Client: What surface does this nanobody cover on its target, a metal-dependent transcriptional regulator from Pumilibacter?

The target, possibly a single domain, reads: MESKSSQLTVSAEDYLEAALVLTLRGERIKVTSIAEMLGVSKPAVTNALESLADKQLLIKRHYGDIFLTEAGKAEAERVYEKHKLLRGFLQSLGVSPQNAEIDCCKIEHDLCDETLNCIKNYMNSRKEI

The starting nanobody reads: QVQLQESGGGLVQAGGSLRLSCAASGRTSGIYLMGWYRQAPGKERELVATITSGGITYYADSVRGRFTIARDNAKNTVYLQMNSLNPEDTAVYYCNAGEVVVVDPRDIDYWGQGTQVTVSS

Co-folded model of the target and the binder:
Amino acid sequence: MESKSSQLTVSAEDYLEAALVLTLRGERIKVTSIAEMLGVSKPAVTNALESLADKQLLIKRHYGDIFLTEAGKAEAERVYEKHKLLRGFLQSLGVSPQNAEIDCCKIEHDLCDETLNCIKNYMNSRKEI
Amino acid sequence: QVQLQESGGGLVQAGGSLRLSCAASGRTSGIYLMGWYRQAPGKERELVATITSGGITYYADSVRGRFTIARDNAKNTVYLQMNSLNPEDTAVYYCNAGEVVVVDPRDIDYWGQGTQVTVSS
Repeated sequence: MESKSSQLTVSAEDYLEAALVLTLRGERIKVTSIAEMLGVSKPAVTNALESLADKQLLIKRHYGDIFLTEAGKAEAERVYEKHKLLRGFLQSLGVSPQNAEIDCCKIEHDLCDETLNCIKNYMNSRKEI
Repeated sequence: QVQLQESGGGLVQAGGSLRLSCAASGRTSGIYLMGWYRQAPGKERELVATITSGGITYYADSVRGRFTIARDNAKNTVYLQMNSLNPEDTAVYYCNAGEVVVVDPRDIDYWGQGTQVTVSS
């Protein structure tokens, strides 16, 4: 089993989230933009996007334009909400914004649905105060 | 073909609030992303806020915490609640909508005609 280091890793979910963020900002999804956002090489982005296209989560066009499929949008939104939930949870515990983002990225791919749901319910009960 | 109609603009004192609305009509079934842009005189049009049909939102840094975007998918309408307005928010605000299935970026976006928001000091 691959263990996580103290450094951030870039998963397929991170690429989908980056694609959704660009879409939300009204920007085109390009290899260069994703590489800059994630701090990875352009070849790494290209390989990740090919894998996502093979899973039918995005479509590449002849001129390098990239678009999320309906399945890709659903998956990207799921990942985005998970990231936002965990970042907010860590900040609610008193973690600084910078460390909350780092630690959120480390754990967001490893938690089971039960844990995420419990965190979500906890956060929602706080809002009712 | 989608038509967007904005409403709710006007003149308001600094510190005040306005609520913009934008109703989409026509062939609306493919609309995934809706949002608001603004353009002040002599400046380029800039993003204010966007929202997906799934409810995921994004805000420009200059409006985060003061503006709230909301969407009623049943009515194909997007709203922008603007609180704590300051003179720098003065601009023409444009509604924008993008289709999911059309993949030509130059032809995907639909724009409203704009509504003026003026914030006096």

Consultant: It covers parts of two helices and the neighbouring loops, a mix of hydrophobic and charged side chains. Every structure and outcome here is computed, with no experiment behind it. Numbering is sequential along each chain, not an antibody scheme. Swaps are always in the binder, and each mutant is compared with the parent, the best design so far.

Client: The binder's L33, in CDR1, rests on target L24, and its I56, in CDR2, lies against target L24, E77, Y80 and E81. True or false: L33→N + I56→V would favor binding.

Consultant: False; it is predicted to disfavor binding, so the parent stays. The mutant has no reliable pose. A polar asparagine and a shorter valine probably cover L24 less well, though either swap could be responsible.

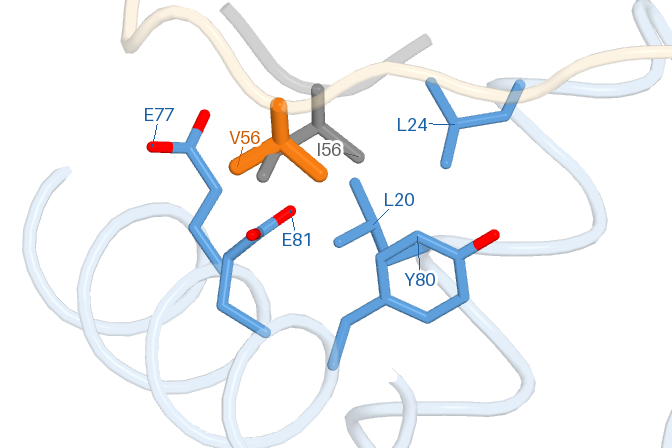
I56→V near target L24, E77, Y80 and E81, with the old side chain gray, the new one orange and target residues blue. Throughout, dashed lines are the polar contacts of just the one model drawn; a bond that most other predictions lack is treated as absent in the text.

Client: Y32, in CDR1, lies against target K73 and E77 and hydrogen-bonds to E77. With Y32→D, is binding tightened or loosened?

Consultant: Loosened greatly, by the look of the prediction, and no convincing pose emerges. Aspartate lacks the ring's reach and surface, and it likely brings an unwelcome negative charge toward E77.

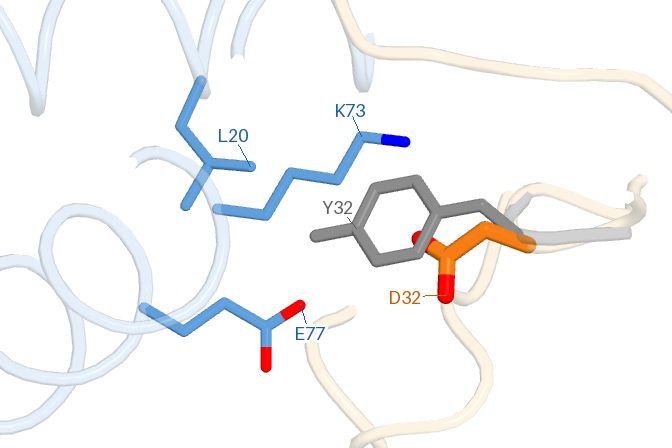
Y32→D overlaid on the parent's pose, beside target L20, K73 and E77.

Client: G54, in CDR2, just grazes target E77. Hypothetically, would G54→D make the nanobody worse at binding or better?

Consultant: Much worse, as modelled, with no dependable placement on the target. Repulsion between the new carboxylate and E77 is a plausible cause.

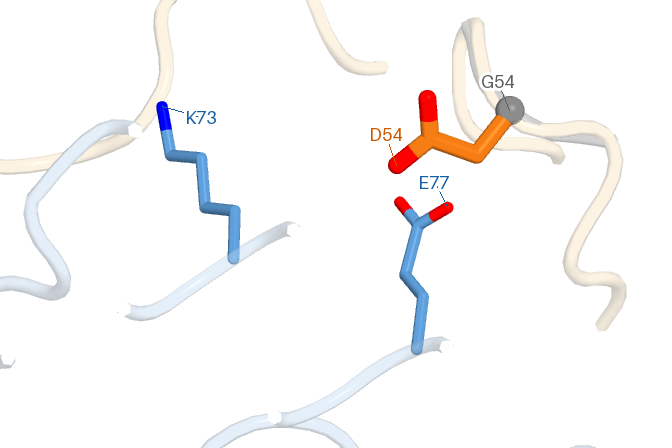
G54→D overlaid on the parent's pose, near target K73 and E77.

Client: G98 and D107, in CDR3, have no lasting contact with the target. How does G98→R + D107→Q alter recognition?

Consultant: Predicted recognition improves, and this mutant becomes the parent. R98 settles against target G26 and hydrogen-bonds to its backbone, while Q107 brushes target R28. Arginine's length seems to let it reach a loop that glycine cannot, but the swaps come together, so neither takes the credit alone.

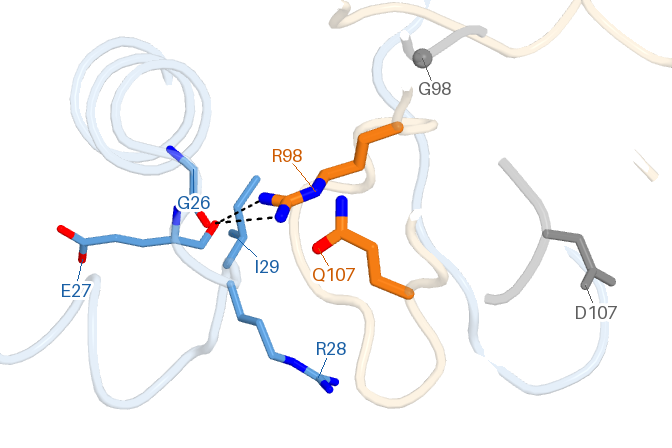
G98→R + D107→Q beside target G26, E27, R28 and I29.

Client: R106, in CDR3, forms a salt bridge with target D65. True or false: relative to the parent, R106→K would favor binding.

Consultant: True, by prediction, and K106 is carried forward. The salt bridge goes, and the lysine only skims target F67, but the pose shifts. The binder's V100 leaves target T23 for F67, and its P105 comes to rest on target R61 and F67. The gain probably comes from this reseating more than from any contact of the lysine itself.

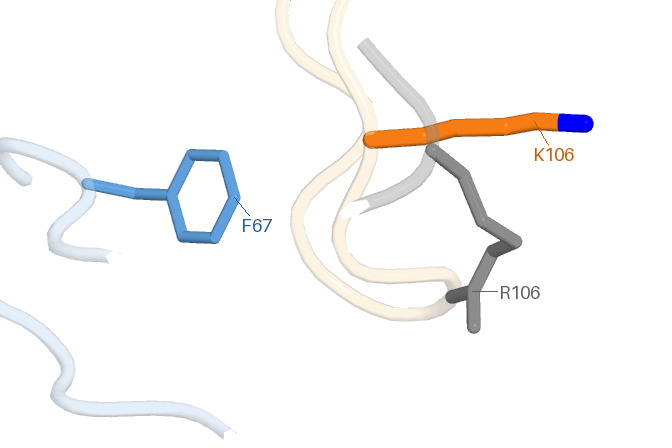
R106→K near target F67, with the old binder overlaid on the new pose.

Client: So P105, in CDR3, now sits on target R61 and F67. With P105→E, is binding tightened or loosened?

Consultant: Tightened, the model suggests, giving a new parent. E105 gives up F67 but stays against R61 and forms a salt bridge with it. Pairing opposite charges there appears to be worth more than proline's contact with the aromatic ring.

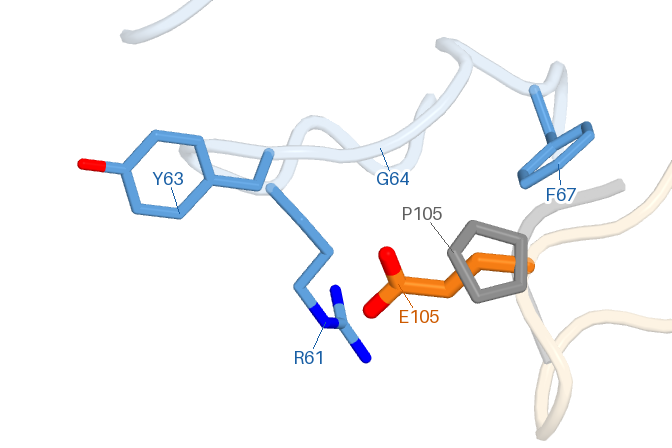
P105→E among target R61, Y63, G64 and F67.

Client: In this parent, V101 and V103 in CDR3 make no persistent target contact. Would V101→L + V103→E make binding worse or better?

Consultant: Neither better nor worse in the prediction, so the parent stands. The new side chains don't engage the target either. V103 lies on target F67 in the starting design, but no longer does here.

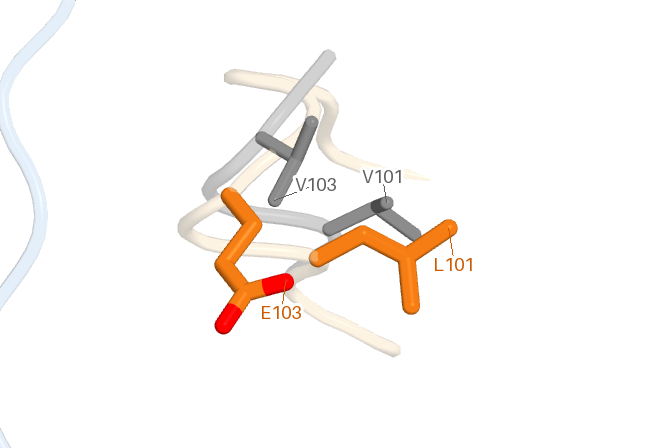
V101→L + V103→E, with no target residue close enough to draw.

Client: Back to the binder's G54, at the edge of target E77. How does G54→S alter recognition?

Consultant: Computed recognition is essentially unchanged, and glycine stays. Serine does hydrogen-bond to E77, so a small neutral side chain fits. The bond may simply repay the cost of taking water away from both groups.

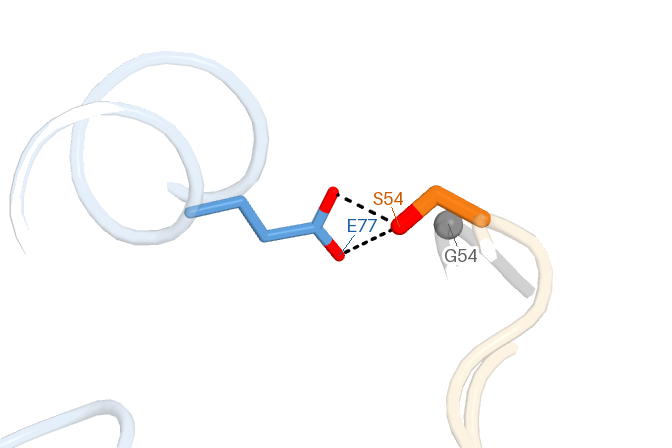
G54→S beside target E77.

Client: The binder's Y32 now touches target L20 and T23 as well as K73 and E77, still hydrogen-bonding to E77. True or false: Y32→R would favor binding.

Consultant: False; it is expected to disfavor binding heavily, and the mutant finds no trustworthy pose. Arginine could in principle pair with E77, but target K73 is close too. Since both charges fare badly here, the ring's shape and packing probably matter most.

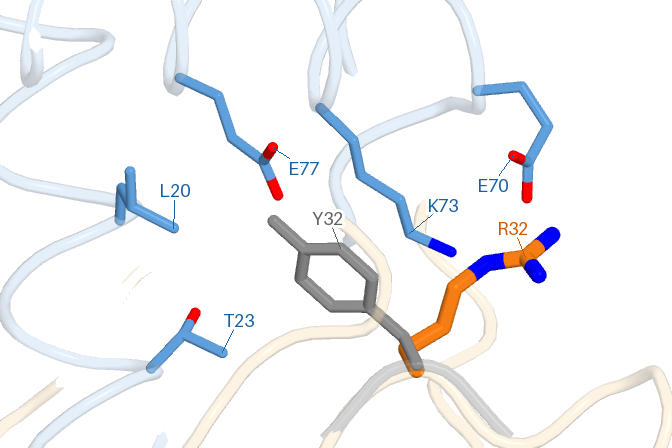
Y32→R overlaid on the parent's pose, among target L20, T23, E70, K73 and E77.

Client: The binder's L33 covers target T23 and L24, and Y58, in CDR2, covers target L24 and R25. With L33→S + Y58→V, is binding tightened or loosened?

Consultant: Loosened sharply, going by the model, which cannot place the mutant with confidence. Both swaps shrink side chains around L24, presumably leaving that hydrophobic spot poorly buried. Their shares can't be separated.

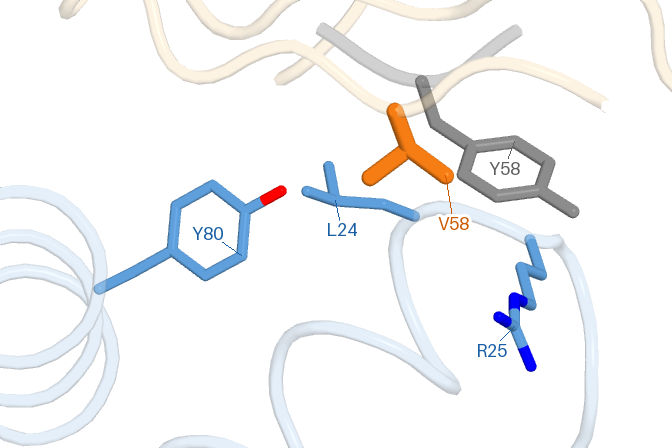
Y58→V next to target L24, R25 and Y80.

Client: The binder's I56 spans target L24, E77, Y80 and E81, and its Y58 meets L24 and R25. Hypothetically, would I56→G + Y58→H make binding worse or better?

Consultant: Far worse, as predicted, and the pose is again uncertain. Glycine removes a whole hydrophobic side chain, and histidine is smaller and more polar than tyrosine. Lost packing around L24 is again the likely explanation, with neither swap tested alone.

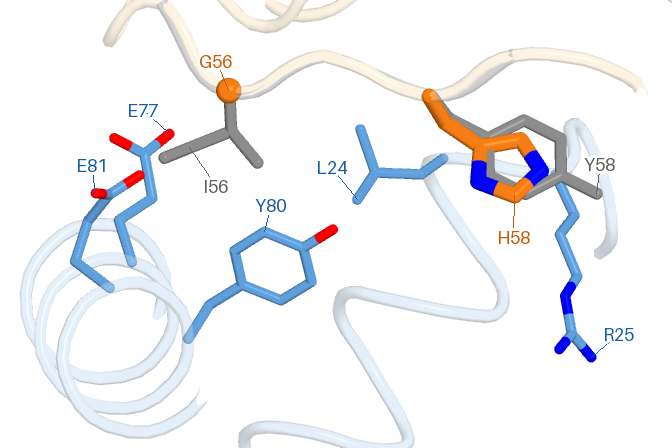
I56→G + Y58→H overlaid on the parent's pose, near target L24, R25, E77, Y80 and E81.

Client: The binder's V103 has no stable hold on the target. How does V103→E by itself alter recognition?

Consultant: Predicted recognition is about the same, so the swap isn't kept. The glutamate finds no partner, which suggests that this position faces solvent and can tolerate a charge.

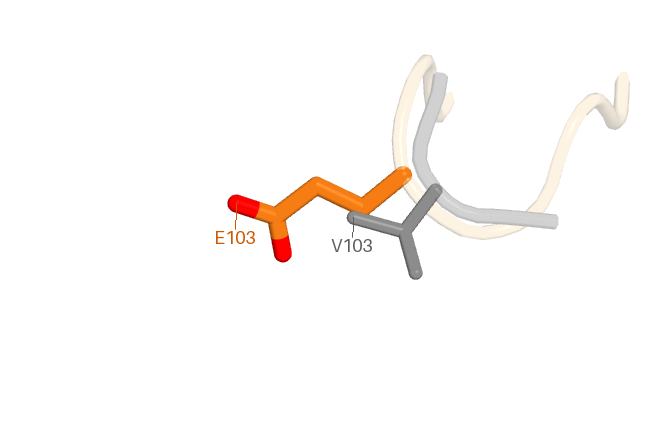
V103→E, with no target residue within drawing range.

Client: The binder's Y32 contacts target L20, T23, K73 and E77, and its R98 bonds to the backbone of target G26. True or false: Y32→Q + R98→T would favor binding.

Consultant: False; the modelled binding is much poorer. Q32 touches K73 and hydrogen-bonds to the backbone of target L68, but loses the tyrosine's other partners, and T98 lets go of G26. Elsewhere, binder T52 meets target L24, binder S53 hydrogen-bonds to K73, and binder E105 meets target I59. These additions apparently can't make up for the combined losses.

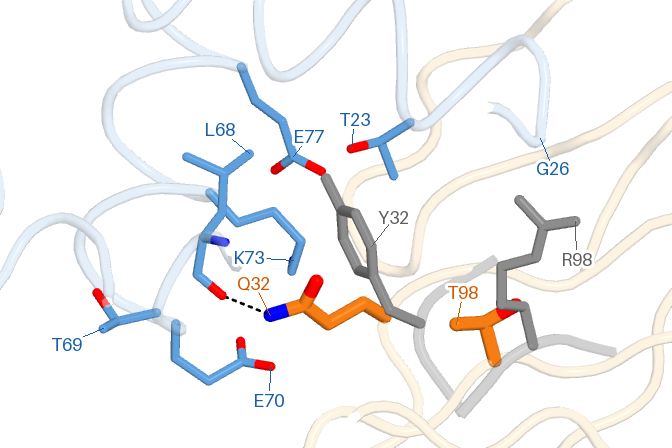
Y32→Q + R98→T with target T23, G26, L68, K73 and E77.

Client: The binder's G54 still lightly touches target E77. With G54→E, is binding tightened or loosened?

Consultant: Loosened, on the computed evidence. E54 presses against E77, like charge against like, and the binder's T52 loses its hydrogen bond to E77. With both acids unfavorable and serine tolerated, charge looks like the main problem.

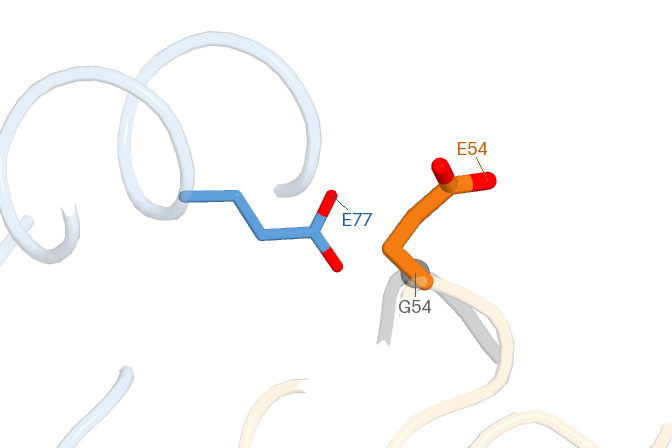
G54→E next to target E77.

Client: Take the binder's Y32 again, lying across target L20, T23, K73 and E77. Would Y32→E make binding worse or better?

Consultant: Considerably worse, the prediction says. E32 makes only a glancing contact with K73, and the binder's neighbouring L33 slips off target T23. As with aspartate and arginine, a charged side chain seems unable to replace the ring's broad contact and its hydroxyl's bond to E77.

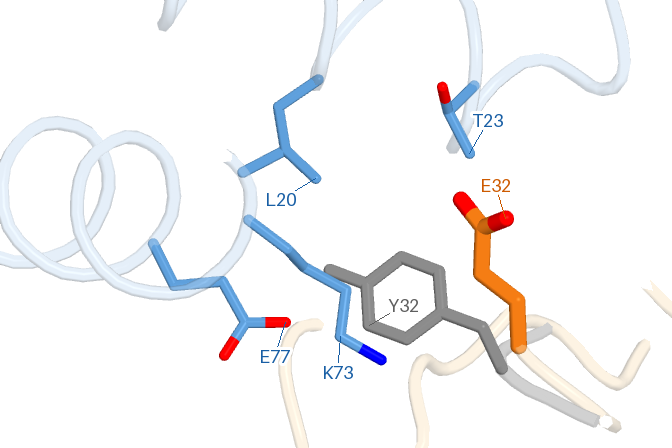
Y32→E near target L20, T23, K73 and E77.

Client: The binder's V101 makes no sustained target contact. How does V101→L alone alter recognition?

Consultant: Recognition is effectively unchanged in the model, and the parent stays. Leucine also stays clear of the target, so its extra bulk probably has nothing to bury against.

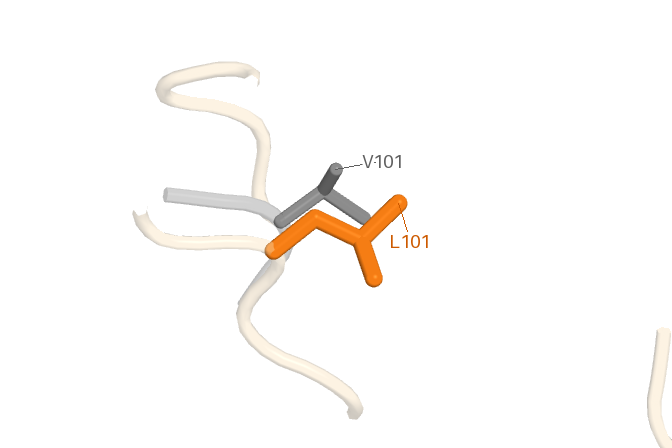
V101→L, with no target residue near enough to show.

Client: Which design comes out best overall?

Consultant: The one carrying G98→R + P105→E + R106→K + D107→Q, all in CDR3. It is predicted to bind far better than the start, with a confidently modelled interface.

Its sequence is: QVQLQESGGGLVQAGGSLRLSCAASGRTSGIYLMGWYRQAPGKERELVATITSGGITYYADSVRGRFTIARDNAKNTVYLQMNSLNPEDTAVYYCNAREVVVVDEKQIDYWGQGTQVTVSS

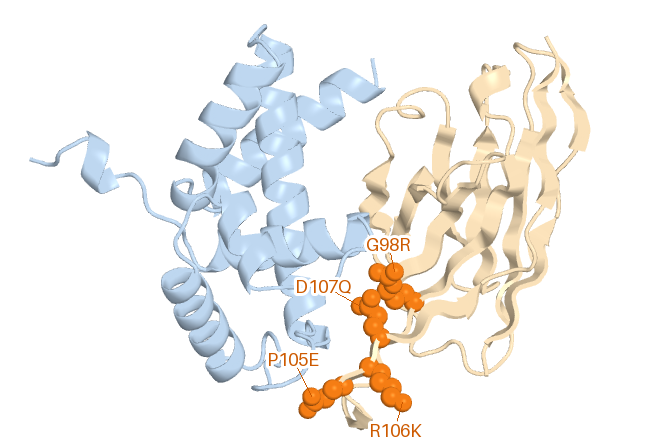
The whole final complex, with the target pale blue, the binder pale orange and the side chains that differ from the start as orange spheres.

Client: What does this target want from a binder?

Consultant: On the helices, the predictions favor tyrosine at binder position 32, lying across target L20, T23, K73 and E77 and hydrogen-bonding to E77. They also favor bulky hydrophobic cover for target L24 from binder L33, I56 and Y58, though that evidence comes from paired swaps. Binder T50 and T52 add hydrogen bonds to the L24 backbone and to E77, and framework L47 rests on target R25; none of those three is varied.

On the loops, they favor an acid at binder position 105 for target R61, and lysine over arginine at 106, with binder V100 settling on target F67. The binder's R98 and Q107, favored as a pair, meet target G26 and R28. Binder positions 101 and 103 appear indifferent to the swaps tried.

The predictions argue against charged replacements for Y32, against thinning the side chains around target L24, and against an acid at binder position 54, where glycine or serine sits comfortably beside target E77.